Refining a nanobody against a DUF218 domain-containing protein

A loop histidine, with several nanobody residues gathered around it, marked the binding site on the target, a DUF218 domain-containing protein from Alphaproteobacteria. All structures and binding effects described here came from computation rather than measurement.

Target sequence: MTDTRDAALTLWQFHCVYDDLSPSDAIVGLGSYDLRVASHCADLYHRGLAPRILFTGASGNWTRDMFQTTEAEAFKDHAIQNGVPPNAITLEPHATNIGENMRLSAARLPDAKQVILVTKPQTQRRCQATALGQWSGIKPLVTAPATSFDDQPLTHHDARALICEMVADIARMPTYAARGFQIAVPLPHTVQDAFDLLVEAGFTDHLPTDP

Starting nanobody: EVQLVESGGGVVQPGGSLRLSCAASGFTISKYEMYWYRQAAGIERELIASITTYGTKLYVKSVKGRFTISRDNSENTMYLQMNSLRAEDTGLYYCAKSEKENELYIGKPNLEKLYWGQGTLVTVSS

Here is the predicted structure of the unmutated complex.
Amino acid sequence: MTDTRDAALTLWQFHCVYDDLSPSDAIVGLGSYDLRVASHCADLYHRGLAPRILFTGASGNWTRDMFQTTEAEAFKDHAIQNGVPPNAITLEPHATNIGENMRLSAARLPDAKQVILVTKPQTQRRCQATALGQWSGIKPLVTAPATSFDDQPLTHHDARALICEMVADIARMPTYAARGFQIAVPLPHTVQDAFDLLVEAGFTDHLPTDP
Amino acid sequence: EVQLVESGGGVVQPGGSLRLSCAASGFTISKYEMYWYRQAAGIERELIASITTYGTKLYVKSVKGRFTISRDNSENTMYLQMNSLRAEDTGLYYCAKSEKENELYIGKPNLEKLYWGQGTLVTVSS
């Protein structure tokens, strides 16, 4: 459906940040099901954008309690396979949500002033808002692999899953801001309209079951 | 033609070891995410371990520390070394291949989108 696709692209564009990057104190890779994030961290490291990588994450919605290995450990192993020296990588293997990613990473990098936060393309806006709300004093440069909306889906995390993820992230933003978990993020009317259309179309898999 | 042929199953006493092999043909094993699953009688297939295209190894809690997944790209073969076997490890063991090459995913696969071998039986009993 063309209307559904246009609405999903509207959410995608809203969620994508892609800050201009500059040399920073660390690259911080947020764990998830998407190893392309770890590949991108390795690429940024090889480009000299930071002297170290911190991988953060125990599990998330798609990996929760499935593997003994944490997301951070899997990302580290992948970055090593991409040529990053093991001594350039540290782990924060306990975070189970993006707020904990920020707080526990801050504890591991107490002297950092500027970090590059690397996450999935569709998670960037929430990552930025949460860092500004929970990582006191940091200048976060938020980025992701340069994967297009059409190329982001994976065999086991398909286009429907991607759209449902983006819808749920929009739904959580006002509540999370009110509870102090992130800074407030203005939602343009076009984003609100796209969100409403996608909810009516049934992209609600990750929304709370209570109205 | 994609084919996955498991071998190395058998009967072993508790505490024993087995090494399973998954010989692949029709594709290059290192270009795909590969999986080991097992199925006990009357139960759905359960994921045991996976290896990504870059060689990252992932294990479920029940086998971590006892089982080791590996591959030999020159022989186009994946392995599962099973040590310290228990009665609950009894089942039919399958190797599986992801649908698309060069995907970088960690998480629960969609079973309908995997290519499966025929399985090899492991029985752990005294």
């Amino acid at each position: 459906m063309t209307d559904t696709r246009d609405a999903a692209l509207t959410l995608w564009q809203f969620h994508c940040v892609y800050d201009d990057l500059s040399p920073s104190d660390a690259i911080v890779g947020l764990g998830s099901y998407d190893l392309r994030v770890a590949s991108h961290c390795a690429d940024l490291y090889h480009r000299g954008l930071a002297p170290r990588i911190l991988f953060t994450g125990a599990s998330g919605n798609w990996t929760r309690d499935m593997f003994q290995t944490t997301e951070a450990e899997a990302f580290k192993d992948h970055a090593i396979q991409n040529g990053v020296p093991p001594n350039a990588i540290t782990l924060e293997p306990h975070a189970t949500n993006i707020g904990e990613n920020m707080r526990l990473s801050a504890a591991r990098l107490p002297d950092a002033k500027q970090v590059i936060l690397v996450t999935k393309p569709q998670t960037q806006r929430r990552c930025q808002a949460t860092a500004l709300g929970q990582w006191s004093g940091i200048k976060p440069l938020v980025t992701a692999p340069a994967t297009s909306f059409d190329d982001q889906p994976l065999t086991h995390h398909d286009a429907r899953a991607l759209i449902c993820e983006m819808v749920a992230d929009i739904a959580r933003m006002p509540t999370y801001a009110a509870r102090g978990f992130q800074i407030a993020v203005p939602l343009p009317h076009t984003v609100q309209d796209a969100f409403d259309l996608l909810v009516e179309a049934g992209f609600t898999d990750h929304l709370p079951t209570d109205p | 033609e994609v084919q996955l042929v498991e071998s190395g199953g058998g009967v072993v006493q508790p505490g024993g070891s087995l090494r399973l092999s998954c010989a692949a043909s029709g594709f290059t094993i290192s270009k795909y995410e590969m999986y080991w699953y097992r199925q006990a009688a009357g139960i759905e297939r359960e994921l045991i371990a996976s290896i990504t295209t870059y060689g990252t190894k992932l294990y479920v809690k029940s086998v971590k520390g006892r089982f080791t997944i590996s591959r030999d790209n020159s022989e186009n073969t994946m392995y599962l070394q099973m040590n310290s076997l228990r009665a609950e490890d009894t089942g039919l063991y399958y190797c599986a291949k992801s649908e698309k090459e060069n995907e970088l995913y960690i998480g629960k696969p969609n079973l309908e989108k995997l290519y499966w071998g025929q399985g090899t039986l492991v029985t752990v009993s005294s």

Numbering ran sequentially along each chain, without an antibody scheme. At the start, the nanobody's CDR3 loop spanned two target segments, Ser32 to Arg36 and Leu154 to His156. CDR2 and the framework covered target Met66 to Thr69 and the helix beyond. Every replacement was made in the nanobody, on the best design so far, called the working design.

For the variant carrying leucine in place of Glu103 and histidine in place of Leu114, predicted association was strongly disfavored relative to the start. Glu103 had hydrogen-bonded to the side chain and backbone of target Thr155, while Leu114 only grazed target His156. A leucine side chain cannot make those bonds, which may explain why no reliable binding pose emerged.

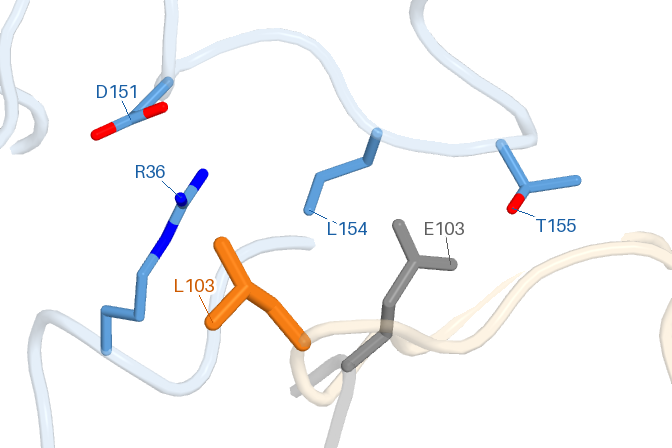
Leucine (orange) in place of Glu103 (gray), with target Arg36, Leu154 and Thr155 (blue). Throughout, dashed lines are the polar contacts of just the one model drawn; the text follows the consensus of the predictions, so the two can differ.

What glycine in place of Pro109 and asparagine in place of Lys113 did to modelled binding was weaken it greatly. Pro109 had rested on target His156, and Lys113 on target Thr155. Glycine may have loosened the loop, and asparagine lacks lysine's reach.

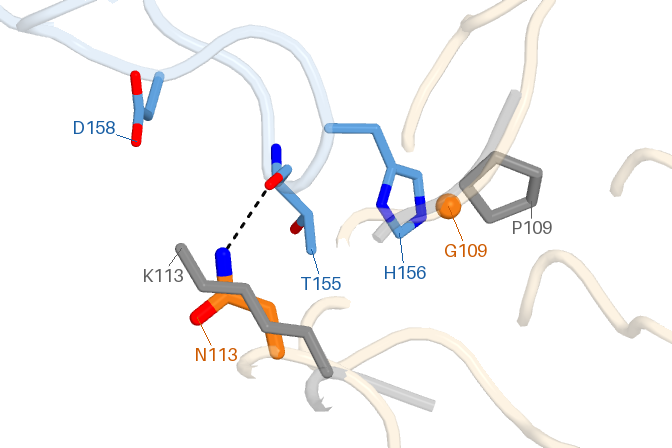
Asparagine in place of Lys113 and glycine in place of Pro109, with target Thr155, His156 and Asp158.

With leucine in place of Thr52, asparagine in place of Pro109 and histidine in place of Asn110, the prediction was much weaker binding. Thr52 had only brushed target Leu35, but the other two lay against target His156, Asn110 adding a hydrogen bond from its backbone. Disturbing this turn was a plausible cause.

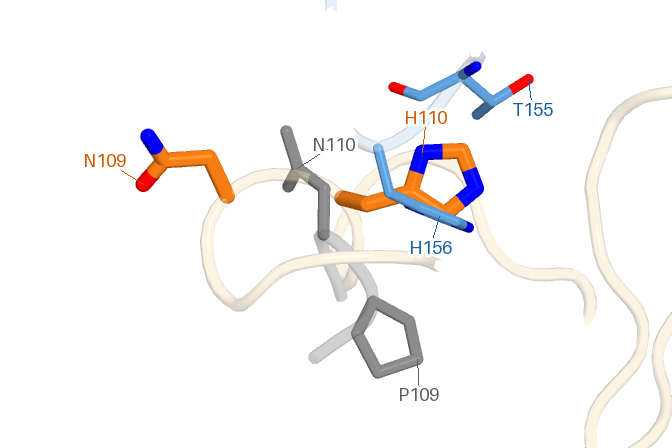
Histidine in place of Asn110 and asparagine in place of Pro109, overlaid on the earlier pose, with target Thr155 and His156.

For phenylalanine in place of Ser50, leucine in place of Ile106 and tyrosine in place of Lys113, computed binding was about steady. Phe50 turned a glancing contact with target Phe67 into real packing, and Tyr113 still met target Thr155. Leu106 kept the backbone bond to target Tyr33 while trading target Ser32 and Phe75 for Glu71 and Ala74. Gains and losses may have cancelled, and the starting nanobody remained the working design.

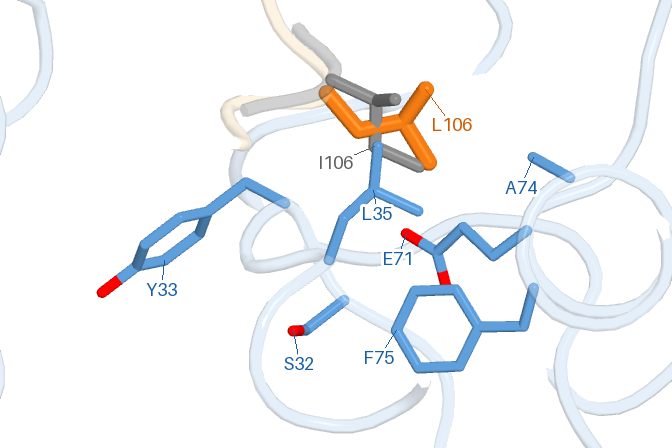
Leucine in place of Ile106, with target Ser32, Tyr33, Leu35, Glu71, Ala74 and Phe75.

With isoleucine in place of Leu58 and glutamine in place of Tyr105, modelled association was heavily disfavored. Leu58 had touched target Phe67 and Thr69, and Tyr105 had sat among target Tyr33, Leu154 and His156. Its ring bridged two target segments, which a flexible, polar glutamine probably could not do.

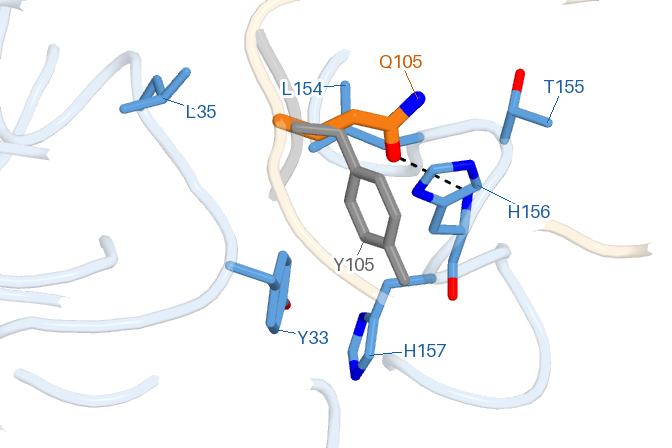
Glutamine in place of Tyr105, with target Tyr33, Leu154 and His156.

The predicted effect of histidine in place of Tyr54, glutamine in place of Glu103 and aspartate in place of Lys108 was to weaken binding sharply. The original residues had met target His78, Thr155 and Met66, respectively. Two charges and a ring changed together, so no single cause could be assigned.

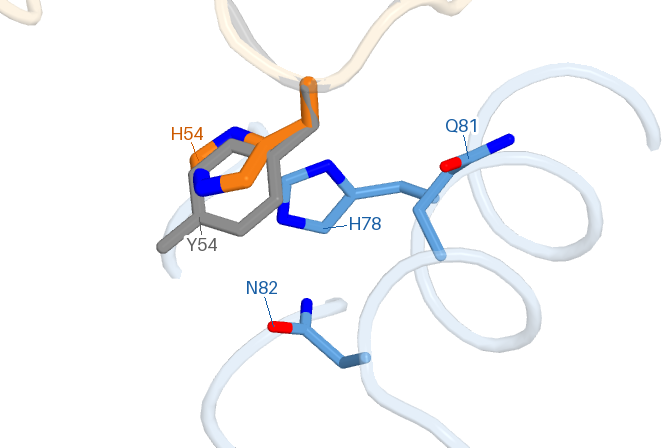
Histidine in place of Tyr54, overlaid on the earlier pose, with target His78, Gln81 and Asn82.

Valine in place of Leu58, tyrosine in place of Leu104 and threonine in place of Ile106 gave a computed verdict of far weaker binding. Leu104 and Ile106 had paired their backbones with target Leu35 and Tyr33, and both side chains leaned on that leucine. Extra bulk at 104 and less nonpolar surface at 58 and 106 may have spoiled the fit.

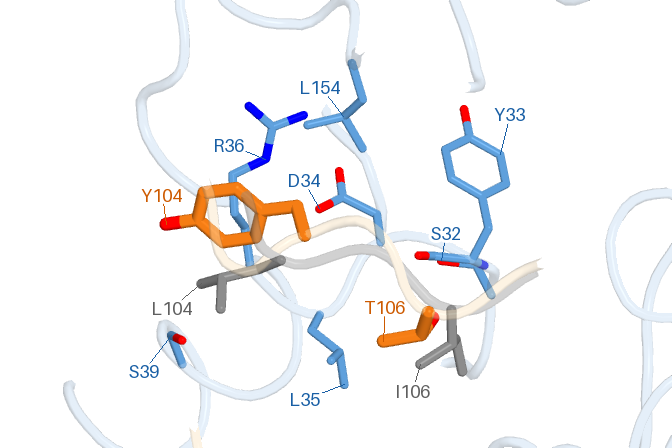
Tyrosine in place of Leu104 and threonine in place of Ile106, overlaid on the earlier pose, with target Tyr33, Leu35 and Arg36.

For leucine in place of Tyr54, phenylalanine in place of Leu58 and aspartate in place of Glu103, predicted binding was higher. Leu54 stayed against target His78, and its backbone gained a hydrogen bond to target Gln81. Phe58 reached target Leu35 and Ala74 as well as Phe67, apparently covering this nonpolar patch more fully. Asp103, shorter but still acidic, kept both bonds to target Thr155, and nearby Lys100 gained one to the backbone of target Pro153. All three replacements entered the working design.

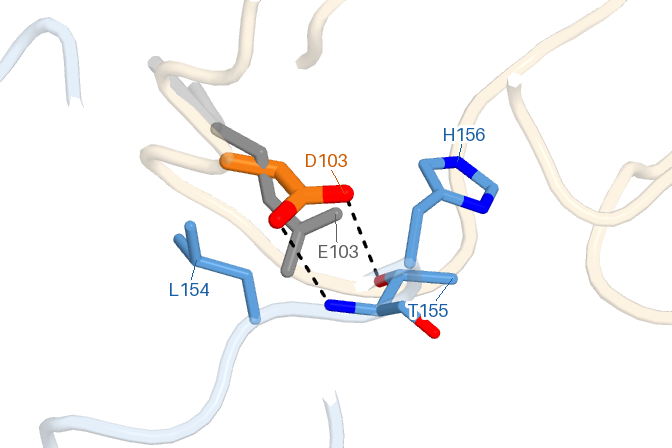
Aspartate in place of Glu103, with target Leu154, Thr155 and His156.

For the variant carrying glutamate in place of Gly107 and tyrosine in place of Lys113, computed association was strongly disfavored. Gly107 had skimmed target Trp62 and Met66, perhaps leaving little room for a side chain. Tyrosine at 113 had been tolerated in an earlier combination, but Lys113 now formed a salt bridge with target Asp158 that tyrosine could not supply.

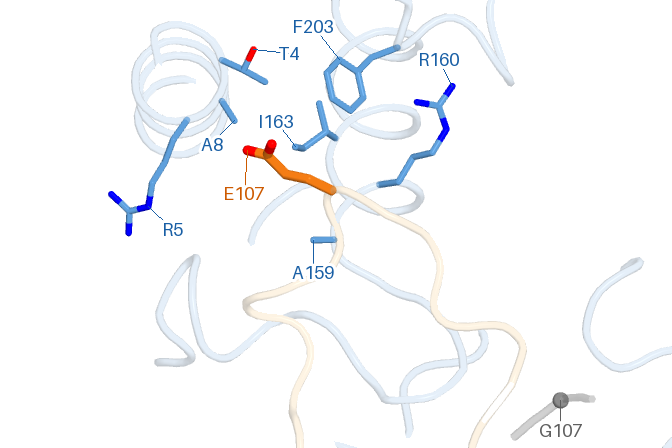
Glutamate in place of Gly107, overlaid on the earlier pose, with target Arg5, Arg160 and Ile163.

What tryptophan in place of Tyr59, threonine in place of Ser98 and glutamine in place of Lys113 did to predicted binding was weaken it severely. Tyr59 had bonded backbone to backbone with target Gln68, and Ser98 scarcely reached target Thr155 and His156. Losing the Lys113 salt bridge was again a possible cause, as was the bulk of tryptophan.

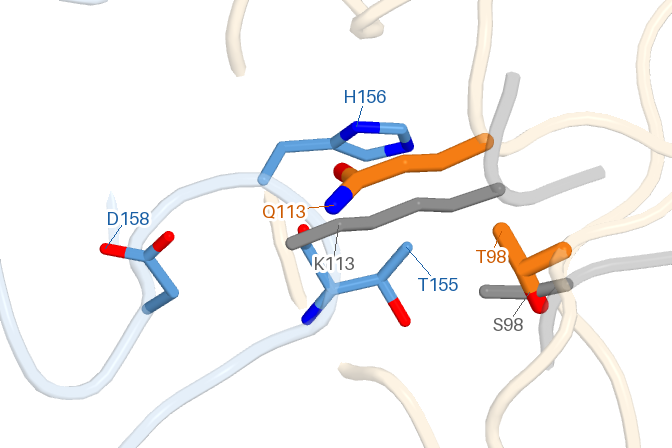
Glutamine in place of Lys113 and threonine in place of Ser98, with target Thr155, His156 and Asp158.

With asparagine in place of nanobody Tyr35 and phenylalanine in place of Leu104, the prediction was far weaker binding. The tyrosine had made only slight contact with target His156, whereas Leu104 fitted among target Leu35, Arg36 and His78. A second setback with a ring at 104 suggested limited room, although losing the tyrosine could also have unsettled the nanobody.

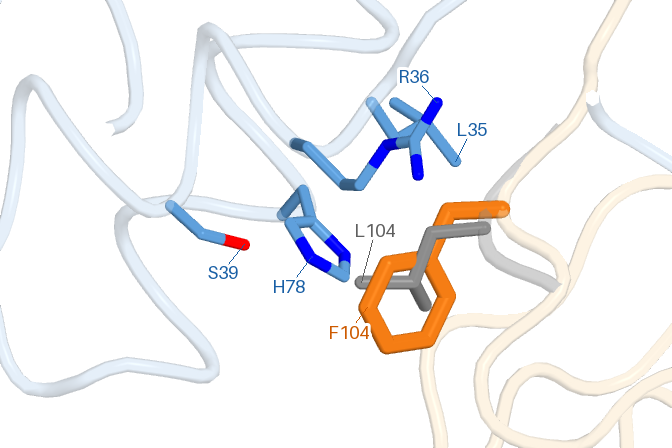
Phenylalanine in place of Leu104, with target Leu35, Arg36, Ser39 and His78.

For alanine in place of Lys57 and aspartate in place of Glu112, modelled binding was higher. Neither position held a lasting contact with the target before or after, so the contacts did not explain the gain. Both replacements were carried forward.

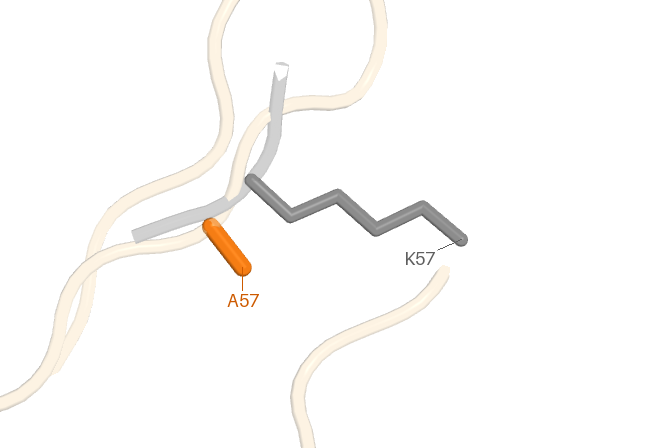
Alanine in place of Lys57, with no target residue close enough to draw.

With aspartate in place of both Ser98 and Leu114, and glutamine in place of Tyr105, predicted association was greatly disfavored. All three original residues had met target His156, the serine by now through a hydrogen bond. The variant probably stripped packing from that histidine while crowding two negative charges near it.

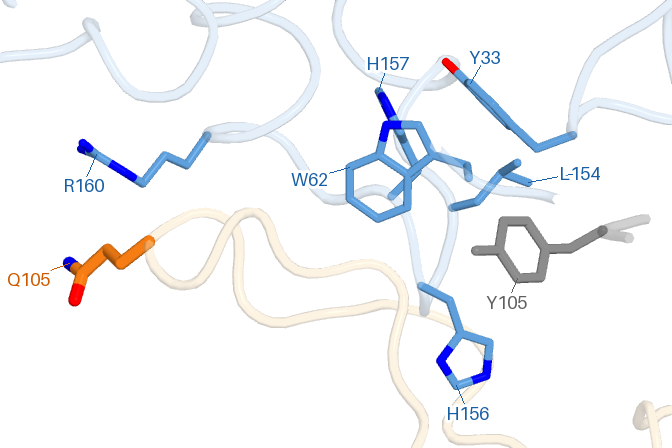
Glutamine in place of Tyr105, overlaid on the earlier pose, with target Tyr33, Leu154 and His156.

The computed effect of tyrosine in place of Phe58, aspartate in place of Leu104 and tyrosine in place of Ile106 was to weaken binding drastically. Each original side chain had touched target Leu35. A charge at 104 seemed ill suited to that nonpolar neighbor, but the variant gave no dependable pose to inspect.

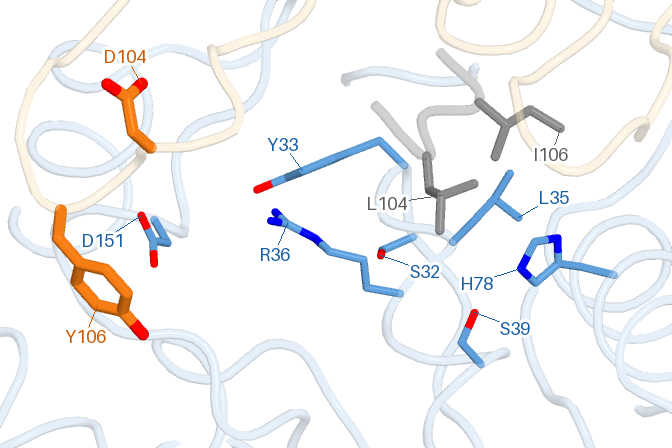
Tyrosine in place of Ile106 and aspartate in place of Leu104, overlaid on the earlier pose, with target Tyr33, Leu35 and Arg36.

Phenylalanine in place of Ile29, glutamine in place of Glu33 and aspartate in place of Asn110 gave a prediction of improved binding. The two CDR1 positions had no persistent target contact before or after, and position 110 lost its backbone bond to target His156. Elsewhere, Tyr105 picked up target Thr155 and Ile106 reached target Ala74, while other contacts lapsed. The contacts offered no clear explanation, but all three replacements joined the working design.

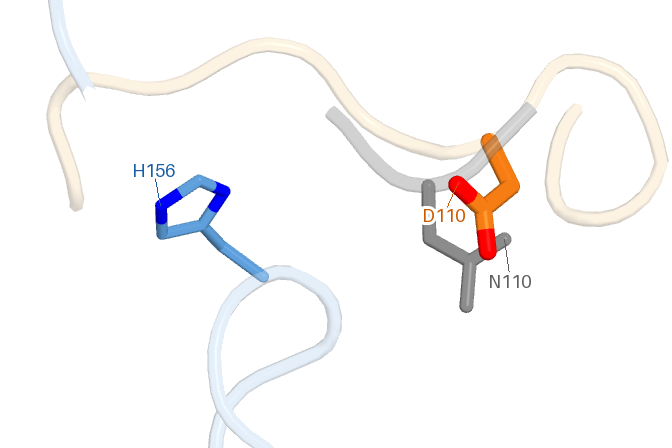
Aspartate in place of Asn110, with target His156.

For serine in place of Leu54 and tyrosine in place of Ile106, predicted binding was higher. Ser54 kept the backbone bond to target Gln81. Tyr106 retained its backbone pairing with target Tyr33 and its packing against target Leu35, Phe67 and Ala74. It also reached target Thr63, Thr70 and Glu71, and hydrogen-bonded to the side chain and backbone of target Thr69. A ring tipped with a hydroxyl seemed to suit this partly polar pocket, so its earlier poor showing may have reflected the accompanying replacements. Asp110 also regained the backbone bond to target His156. Both replacements were kept, though neither was tested alone.

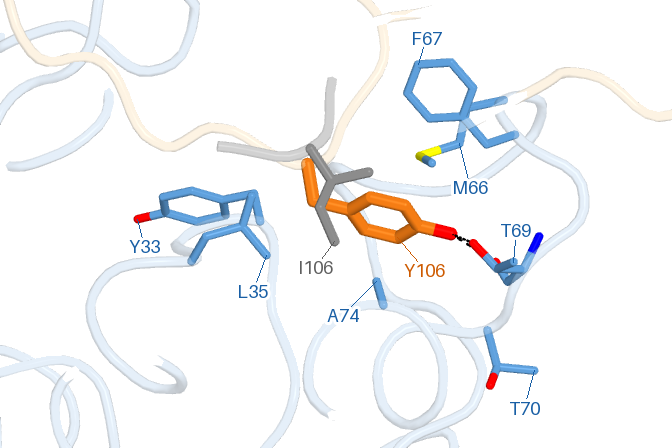
Tyrosine in place of Ile106, with target Tyr33, Leu35, Phe67, Thr69 and Ala74.

This last variant was the best overall, with predicted binding far better than at the start.

Final nanobody: EVQLVESGGGVVQPGGSLRLSCAASGFTFSKYQMYWYRQAAGIERELIASITTSGTAFYVKSVKGRFTISRDNSENTMYLQMNSLRAEDTGLYYCAKSEKENDLYYGKPDLDKLYWGQGTLVTVSS

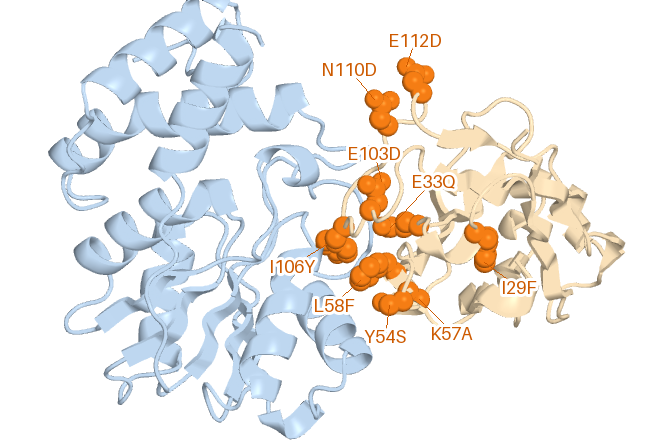
The final complex, with the target pale blue, the nanobody pale orange and side chains that differ from the start as orange spheres.

Against this target, the predictions favored a binder whose backbone at 59, 104 and 106 paired with target Gln68, Leu35 and Tyr33. Around target Leu35 they favored phenylalanine at 58, leucine at 104 and a tyrosine at 106 able to reach target Thr69. Along the target's His156 loop they favored an acidic residue at 103, tyrosine at 105, proline at 109 and a lysine at 113 facing target Asp158. Position 54, bonding through its backbone, accepted a small side chain. Since replacements always came in groups, the warnings were tentative: the predictions argued against a ring or a negative charge at 104, a neutral residue at 103, glutamine at 105, glutamate at 107 and removal of the proline at 109.